Student: Which surface does this nanobody cover? Its target is an NAD-dependent epimerase/dehydratase family protein from Lactobacillus paragasseri.

Target sequence: MRVLVIGGAGYIGSHAVRKLIEKGNDVVVLDSLYTGHRKAVDKKAKFYQGDIEDTNLVSKILRDENIDAVMHFAAY

Starting nanobody: EVQLVESGGGLVQPGGSLRLSCAASGFTSRTILSAWFRQAPGKEREGVSGISINSGSTYYADSVKGRFTISSDNAKNTVYLQMNSLRPEDTAVYYCARLSVREVSDGEDMATLYWGKGTLVTVSS

Here is the predicted structure of the unmutated complex.
Amino acid sequence: MRVLVIGGAGYIGSHAVRKLIEKGNDVVVLDSLYTGHRKAVDKKAKFYQGDIEDTNLVSKILRDENIDAVMHFAAY
Amino acid sequence: EVQLVESGGGLVQPGGSLRLSCAASGFTSRTILSAWFRQAPGKEREGVSGISINSGSTYYADSVKGRFTISSDNAKNTVYLQMNSLRPEDTAVYYCARLSVREVSDGEDMATLYWGKGTLVTVSS
């Protein structure tokens, strides 16, 4: 599957990204980097910097990356 | 309980028109965008069109630009795809998708991508 992980550069999200990749999924990350860190994102994941409220960016990601499913992780 | 139901598919001759509808029910969250995708037999799914609910901004794939129009009726919770000047290469199952968000505590959003079951469009002479 191709999975978009929103918040995938954060603590919980980056672990989910790595686990999804280990299971053979293609992973795309969207993170504003407000609390997340780009270096936490597995290098096999494609990365976009931005916010979910940027609907033009999100729409472009869904199209260009052929996203099947979205996961969203709350920050703490 | 959350459902997206596409309708309006069918058999049409080249040059004809169809209007697809995607009716949403059971949503308690805010939709930020809706989109149409299609998948032809033996091919990968591709994006066709999208609309941002808050801004009204639209997207169209190059292959459909000028022929297809996306619109929304927020009061009916329904998104439409008007398809004009249809061609045999437009033959596919058309799926609607909706990205909805709800606020969890402390200003964090949770997003879910929902898919309809699809409606078949066949363009054949």

Tutor: It covers the target's helix from T55 to R63, the preceding I52 and E53, and a loop and strand from N66 through H72 to A75. CDR1 and CDR2 lie around the helix, CDR3 follows the strand, and the framework also makes contact. Numbering runs sequentially along each chain, without an antibody scheme. All structures and binding effects here are computed, not measured.

Student: Taking the start as our reference, what does the binder mutation L33->Y do in CDR1?

Tutor: This candidate is predicted to bind far more weakly. Leucine rests against the target's V58 and S59, whereas tyrosine yields no reliable docked arrangement. The larger ring may not fit in this setting.

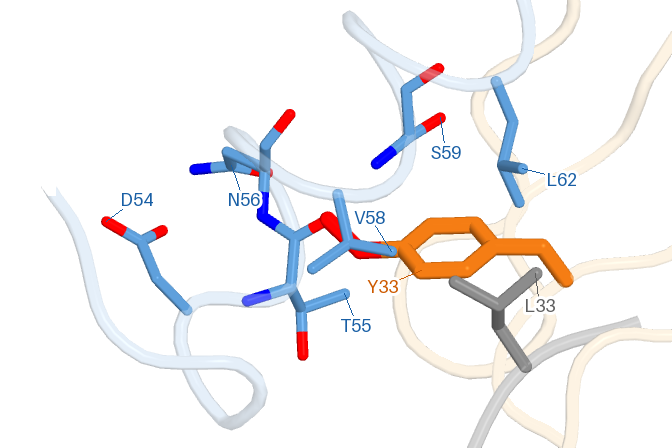
L33->Y near target T55, V58, S59 and L62, with the old side chain gray, the new one orange and target residues blue. The close-ups each come from a single predicted structure, whose polar contacts are dashed; the discussion ignores those that don't recur across predictions.

Student: And V101->S in CDR3?

Tutor: It scores far below the reference. Valine only grazes the target's I52, yet with serine the complex becomes uncertain. Perhaps a nonpolar side chain here supports the loop's shape.

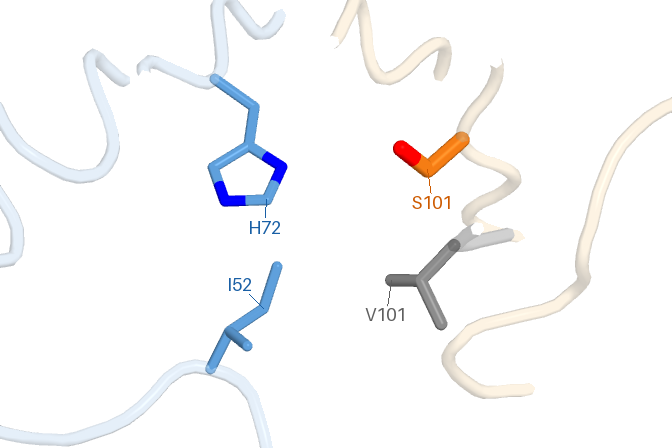
V101->S near target I52 and H72.

Student: What about E108->R, also in CDR3?

Tutor: The calculation favors it, and it becomes the reference. Glutamate lies against the target's A75, while arginine lightly brushes A75 and Y76. The charge reverses but no salt bridge appears, so the contacts leave the gain unexplained.

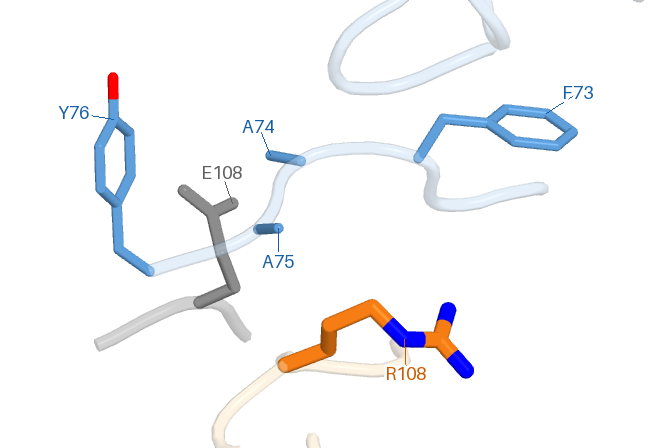
E108->R beside target F73, A74, A75 and Y76.

Student: How do I32->L, L33->Y, S55->D and V101->L fare together?

Tutor: They are superior by the score, and all four carry forward. Binder L32 keeps the target's I52 but lets go of T55. Y33 lies against target T55 and S59 and hydrogen-bonds to R63. Binder D55, like the serine, has no lasting contact, and L101 grazes target I52 and E53.

Elsewhere, binder M110 gains packing on target H72, while binder F37, Y59 and D109 each lose an interaction. No single mutation can take the credit, but the tyrosine that was disfavored alone is accommodated in this company.

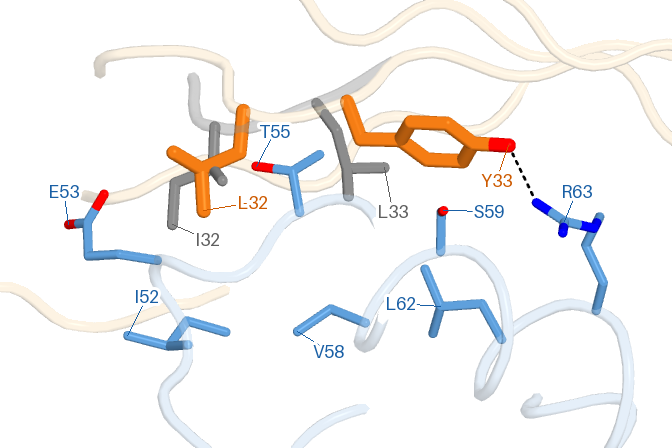
L33->Y and I32->L near target I52, T55, S59 and R63.

Student: What happens with Y59->W in CDR2?

Tutor: It is predicted to be very damaging. Either ring lies against the target's R63, but binder Y33 loses its hydrogen bond to R63, R45 its bond to target N66, and L113 its contact with target L62. The bulkier ring may shift the binder.

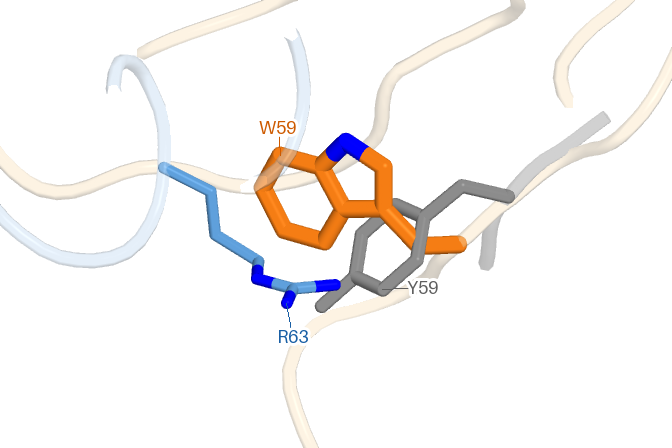
Y59->W beside target R63.

Student: Suppose we combine S52->T, R102->V, M110->Q and T112->I.

Tutor: That candidate is far inferior by the score. Binder S52 sits against target T55, whereas threonine only skims T55, N56 and S59. Position 110 still meets target H72, positions 102 and 112 have no steady contact either way, and binder L99 gains target L62. Looser packing at the helix may contribute, but the mutations cannot be separated.

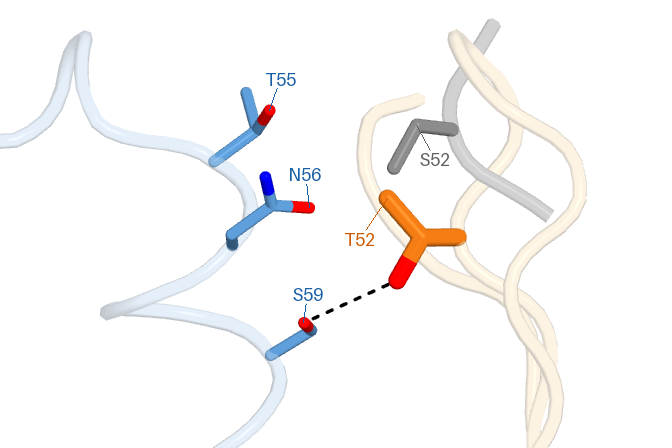
S52->T near target T55, N56 and S59.

Student: And L101->P?

Tutor: The calculation strongly disfavors it. Leucine's light touch on target I52 and E53 gives way to an unresolved binding mode. Proline restricts the backbone and removes its amide hydrogen, which could distort CDR3.

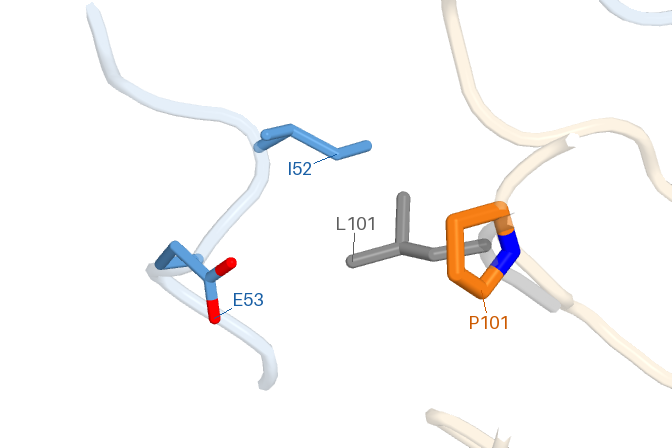
L101->P overlaid on the earlier pose, near target I52 and E53.

Student: What does I53->G do in CDR2?

Tutor: It is predicted to bind more tightly and becomes the reference. Neither residue has a steady target contact, but the neighboring binder N54 gains hydrogen bonds to the side chain and backbone of target E53. Glycine's flexibility may let the loop turn into place. The gain comes despite losing the binder's Y33 bond to R63, R45 bond to N66 and L113 packing on L62.

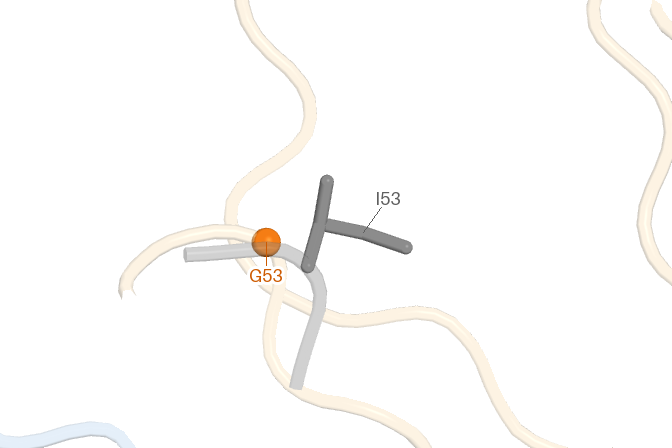
I53->G, with no target residue close enough to draw.

Student: How about L32->R, Y59->R, R108->S and L113->I?

Tutor: Together they score far below the reference, where binder L32 covers target I52, E53 and T55, and binder Y59 meets R63. R108 there lies against target A74 and Y76, hydrogen-bonding to the latter, and L113 touches target V70. With all four sites altered, no dependable complex emerges and no one mutation can be blamed.

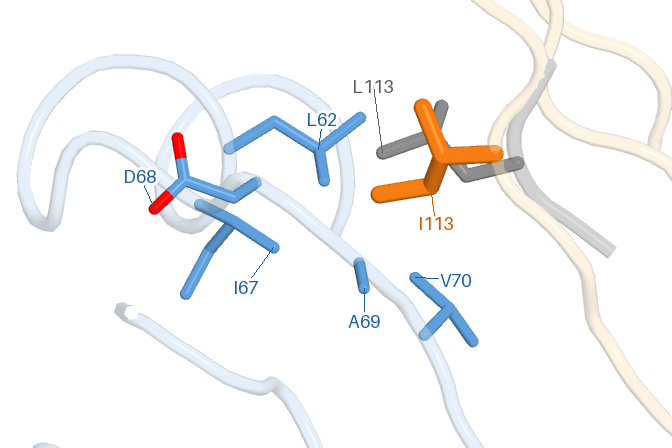
L113->I overlaid on the earlier pose, near target L62, I67 and V70.

Student: What about L99->Y in CDR3?

Tutor: It is predicted to be tolerated, scoring about level, so the reference stays. Leucine grazes target V58 and V70; tyrosine presses against V58 and hydrogen-bonds to the backbone of target I52. Binder Y33 and N54 also gain interactions, but binder L32, F37 and S52 each lose one. These trades may cancel out.

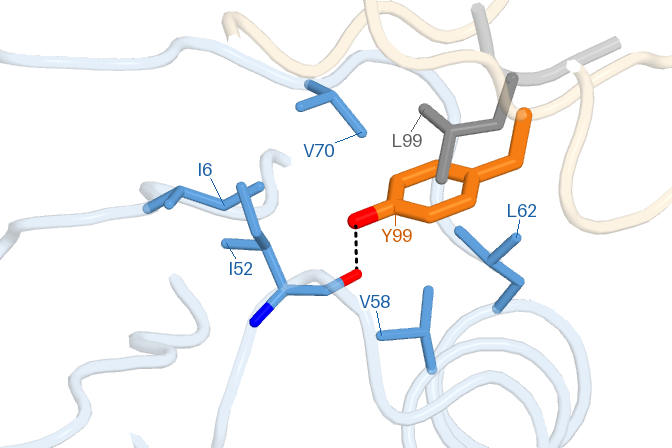
L99->Y among target I6, I52, V58, L62 and V70.

Student: And L32->T?

Tutor: Predicted binding is much weaker. Leucine spans target I52, E53 and T55, while threonine leaves the binder without a clear placement. Being shorter, more polar and branched near the backbone, it probably cannot cover that patch.

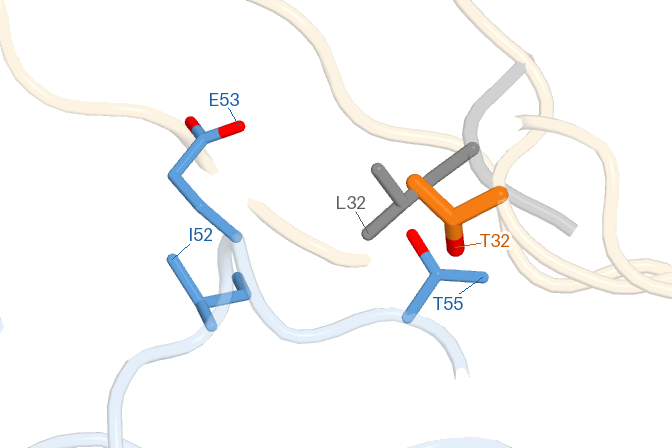
L32->T beside target I52, E53 and T55.

Student: What comes of Y33->D, S34->N, S52->D and N54->S?

Tutor: The set is heavily disfavored by the calculation, and its docking is uncertain. In the reference, binder Y33 rests on target S59, binder S52 hydrogen-bonds to T55, and binder N54 bonds to E53; S34 has no steady contact. Two new carboxylates near the target's acidic E53 and D54 may be costly, though neither is tested alone.

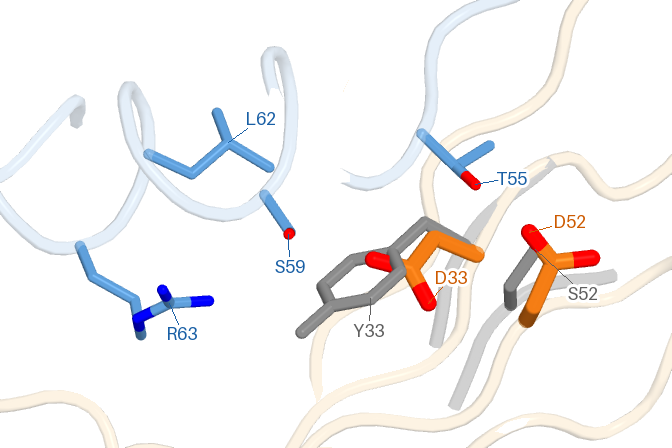
Y33->D and S52->D overlaid on the earlier pose, near target T55, S59 and R63.

Student: And R30->N, L32->Y, Y33->S and L113->N?

Tutor: This candidate is also far inferior by the score, with no trustworthy arrangement. It removes the charge behind binder R30's salt bridge to target E53, enlarges the residue on target I52, and puts small polar groups where Y33 meets target S59 and L113 meets V70. Any of these could matter.

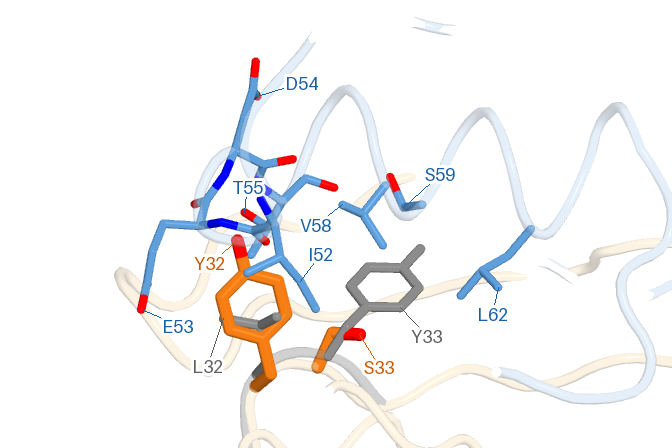
L32->Y and Y33->S overlaid on the earlier pose, near target I52, E53, T55 and S59.

Student: What does Y59->R do alone?

Tutor: It scores far below the reference. Tyrosine lies against the target's R63, and arginine gives no convincing complex. Replacing a neutral ring with a second positive charge plausibly causes repulsion.

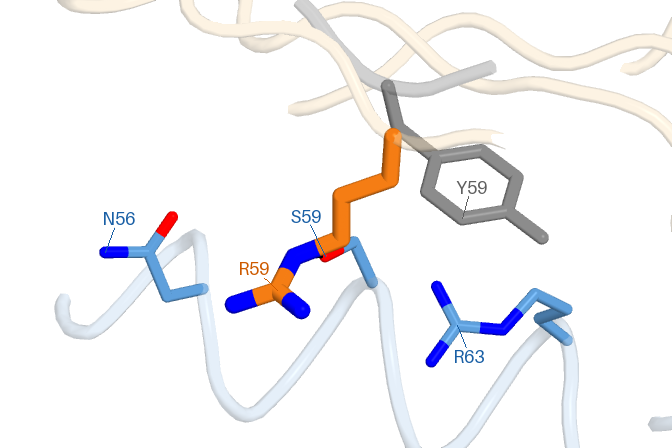
Y59->R near target N56, S59 and R63.

Student: How does L113->F fare in CDR3?

Tutor: It is predicted to be severely damaging. Leucine touches target V70, but with phenylalanine the binder finds no settled position. Both are hydrophobic, so the likely problem is fitting a rigid ring there.

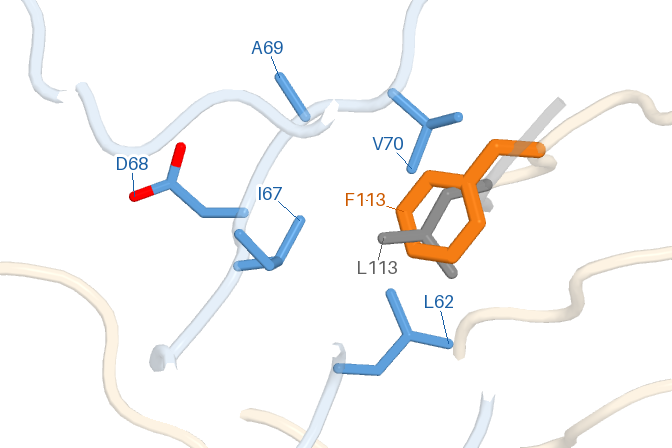
L113->F near target L62, I67 and V70.

Student: And M110->E?

Tutor: The calculation is about indifferent, and the reference keeps methionine. Both residues only brush the target's H72, which suggests that this side chain contributes little.

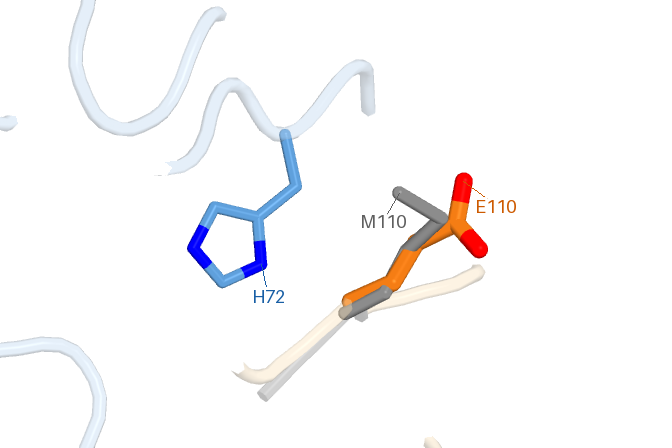
M110->E beside target H72.

Student: What about Y33->S, Y59->E, L99->S and L113->M?

Tutor: Much weaker binding is predicted, with no reliable placement. In the reference, the binder's two tyrosines cover target S59 and R63, and its two leucines reach V58 and V70. Losing so much ring and nonpolar surface may outweigh any attraction between the new glutamate and R63.

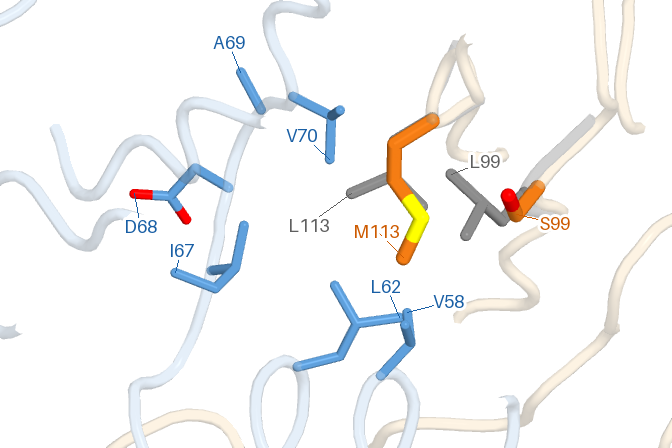
L113->M and L99->S overlaid on the earlier pose, near target V58, L62 and V70.

Student: What if L32->I restores the starting residue?

Tutor: That is strongly disfavored by the calculation. Isoleucine keeps target I52 but loses E53 and T55. Hydrogen bonds also go from binder E44 to target N66, binder S52 to T55, and binder N54 to the E53 backbone, although N54 gains one to T55 and L99 reaches target L62. Isoleucine branches near the backbone as threonine does, suggesting that leucine's shape matters here.

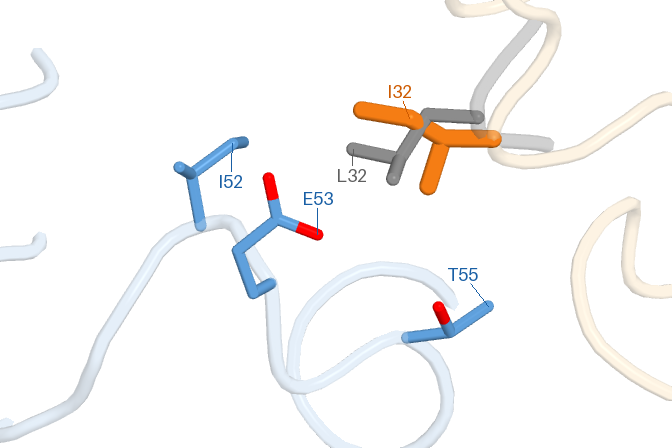
L32->I beside target I52, E53 and T55.

Student: And Y59->L?

Tutor: It scores well below the reference, a large drop. Tyrosine's packing on target R63 shrinks to a faint touch on S59 and R63. Binder F37 also loses R63, and N54 a bond to target E53, while Y33 gains target L62 and R45 bonds to N66. With tryptophan and arginine also disfavored, tyrosine's size and flat ring seem best suited.

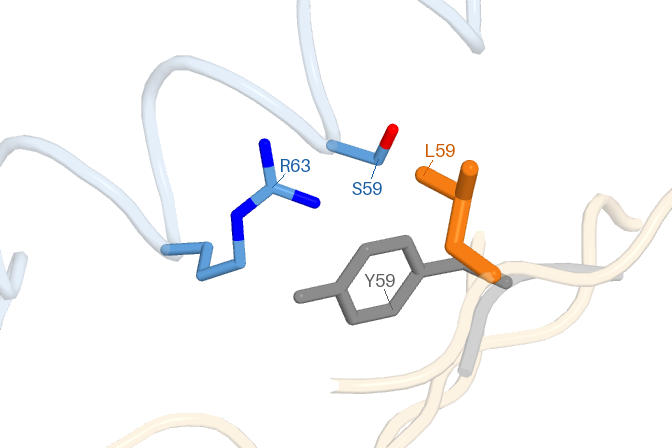
Y59->L near target S59 and R63.

Student: Which design comes out best overall?

Tutor: The one carrying I32->L, L33->Y, I53->G, S55->D, V101->L and E108->R. It scores far above the start and has a confidently predicted interface.

Final nanobody: EVQLVESGGGLVQPGGSLRLSCAASGFTSRTLYSAWFRQAPGKEREGVSGISGNDGSTYYADSVKGRFTISSDNAKNTVYLQMNSLRPEDTAVYYCARLSLREVSDGRDMATLYWGKGTLVTVSS

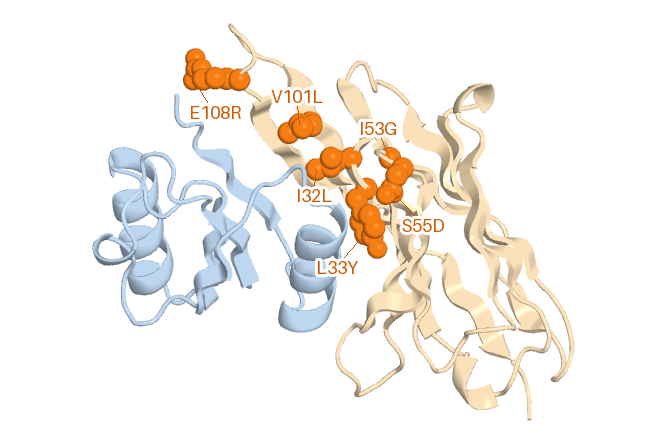
The final complex, with the target pale blue, the binder pale orange and side chains differing from the start as orange spheres.

Student: So what does this target want from a binder?

Tutor: Around the target's I52, E53 and T55, the predictions favor leucine at binder position 32, with binder R30, S52 and N54 supplying a salt bridge and hydrogen bonds, and glycine at 53 apparently helping. Along the helix, they favor binder Y59 against R63. Binder F37 covers L62 and R63, and Y33 suits target S59, though only in the right company.

At target V70 they favor leucine at binder 113, and near A74 and Y76, arginine over glutamate at 108. The model also has binder D109 and A111 making backbone hydrogen bonds to H72, and framework E44, R45 and W115 holding target N66 to D68, though none of these is varied.

Binder positions 99 and 110 allow some change. The predictions advise against threonine or isoleucine at 32, tryptophan, arginine or leucine at 59, serine or proline at 101, and phenylalanine at 113.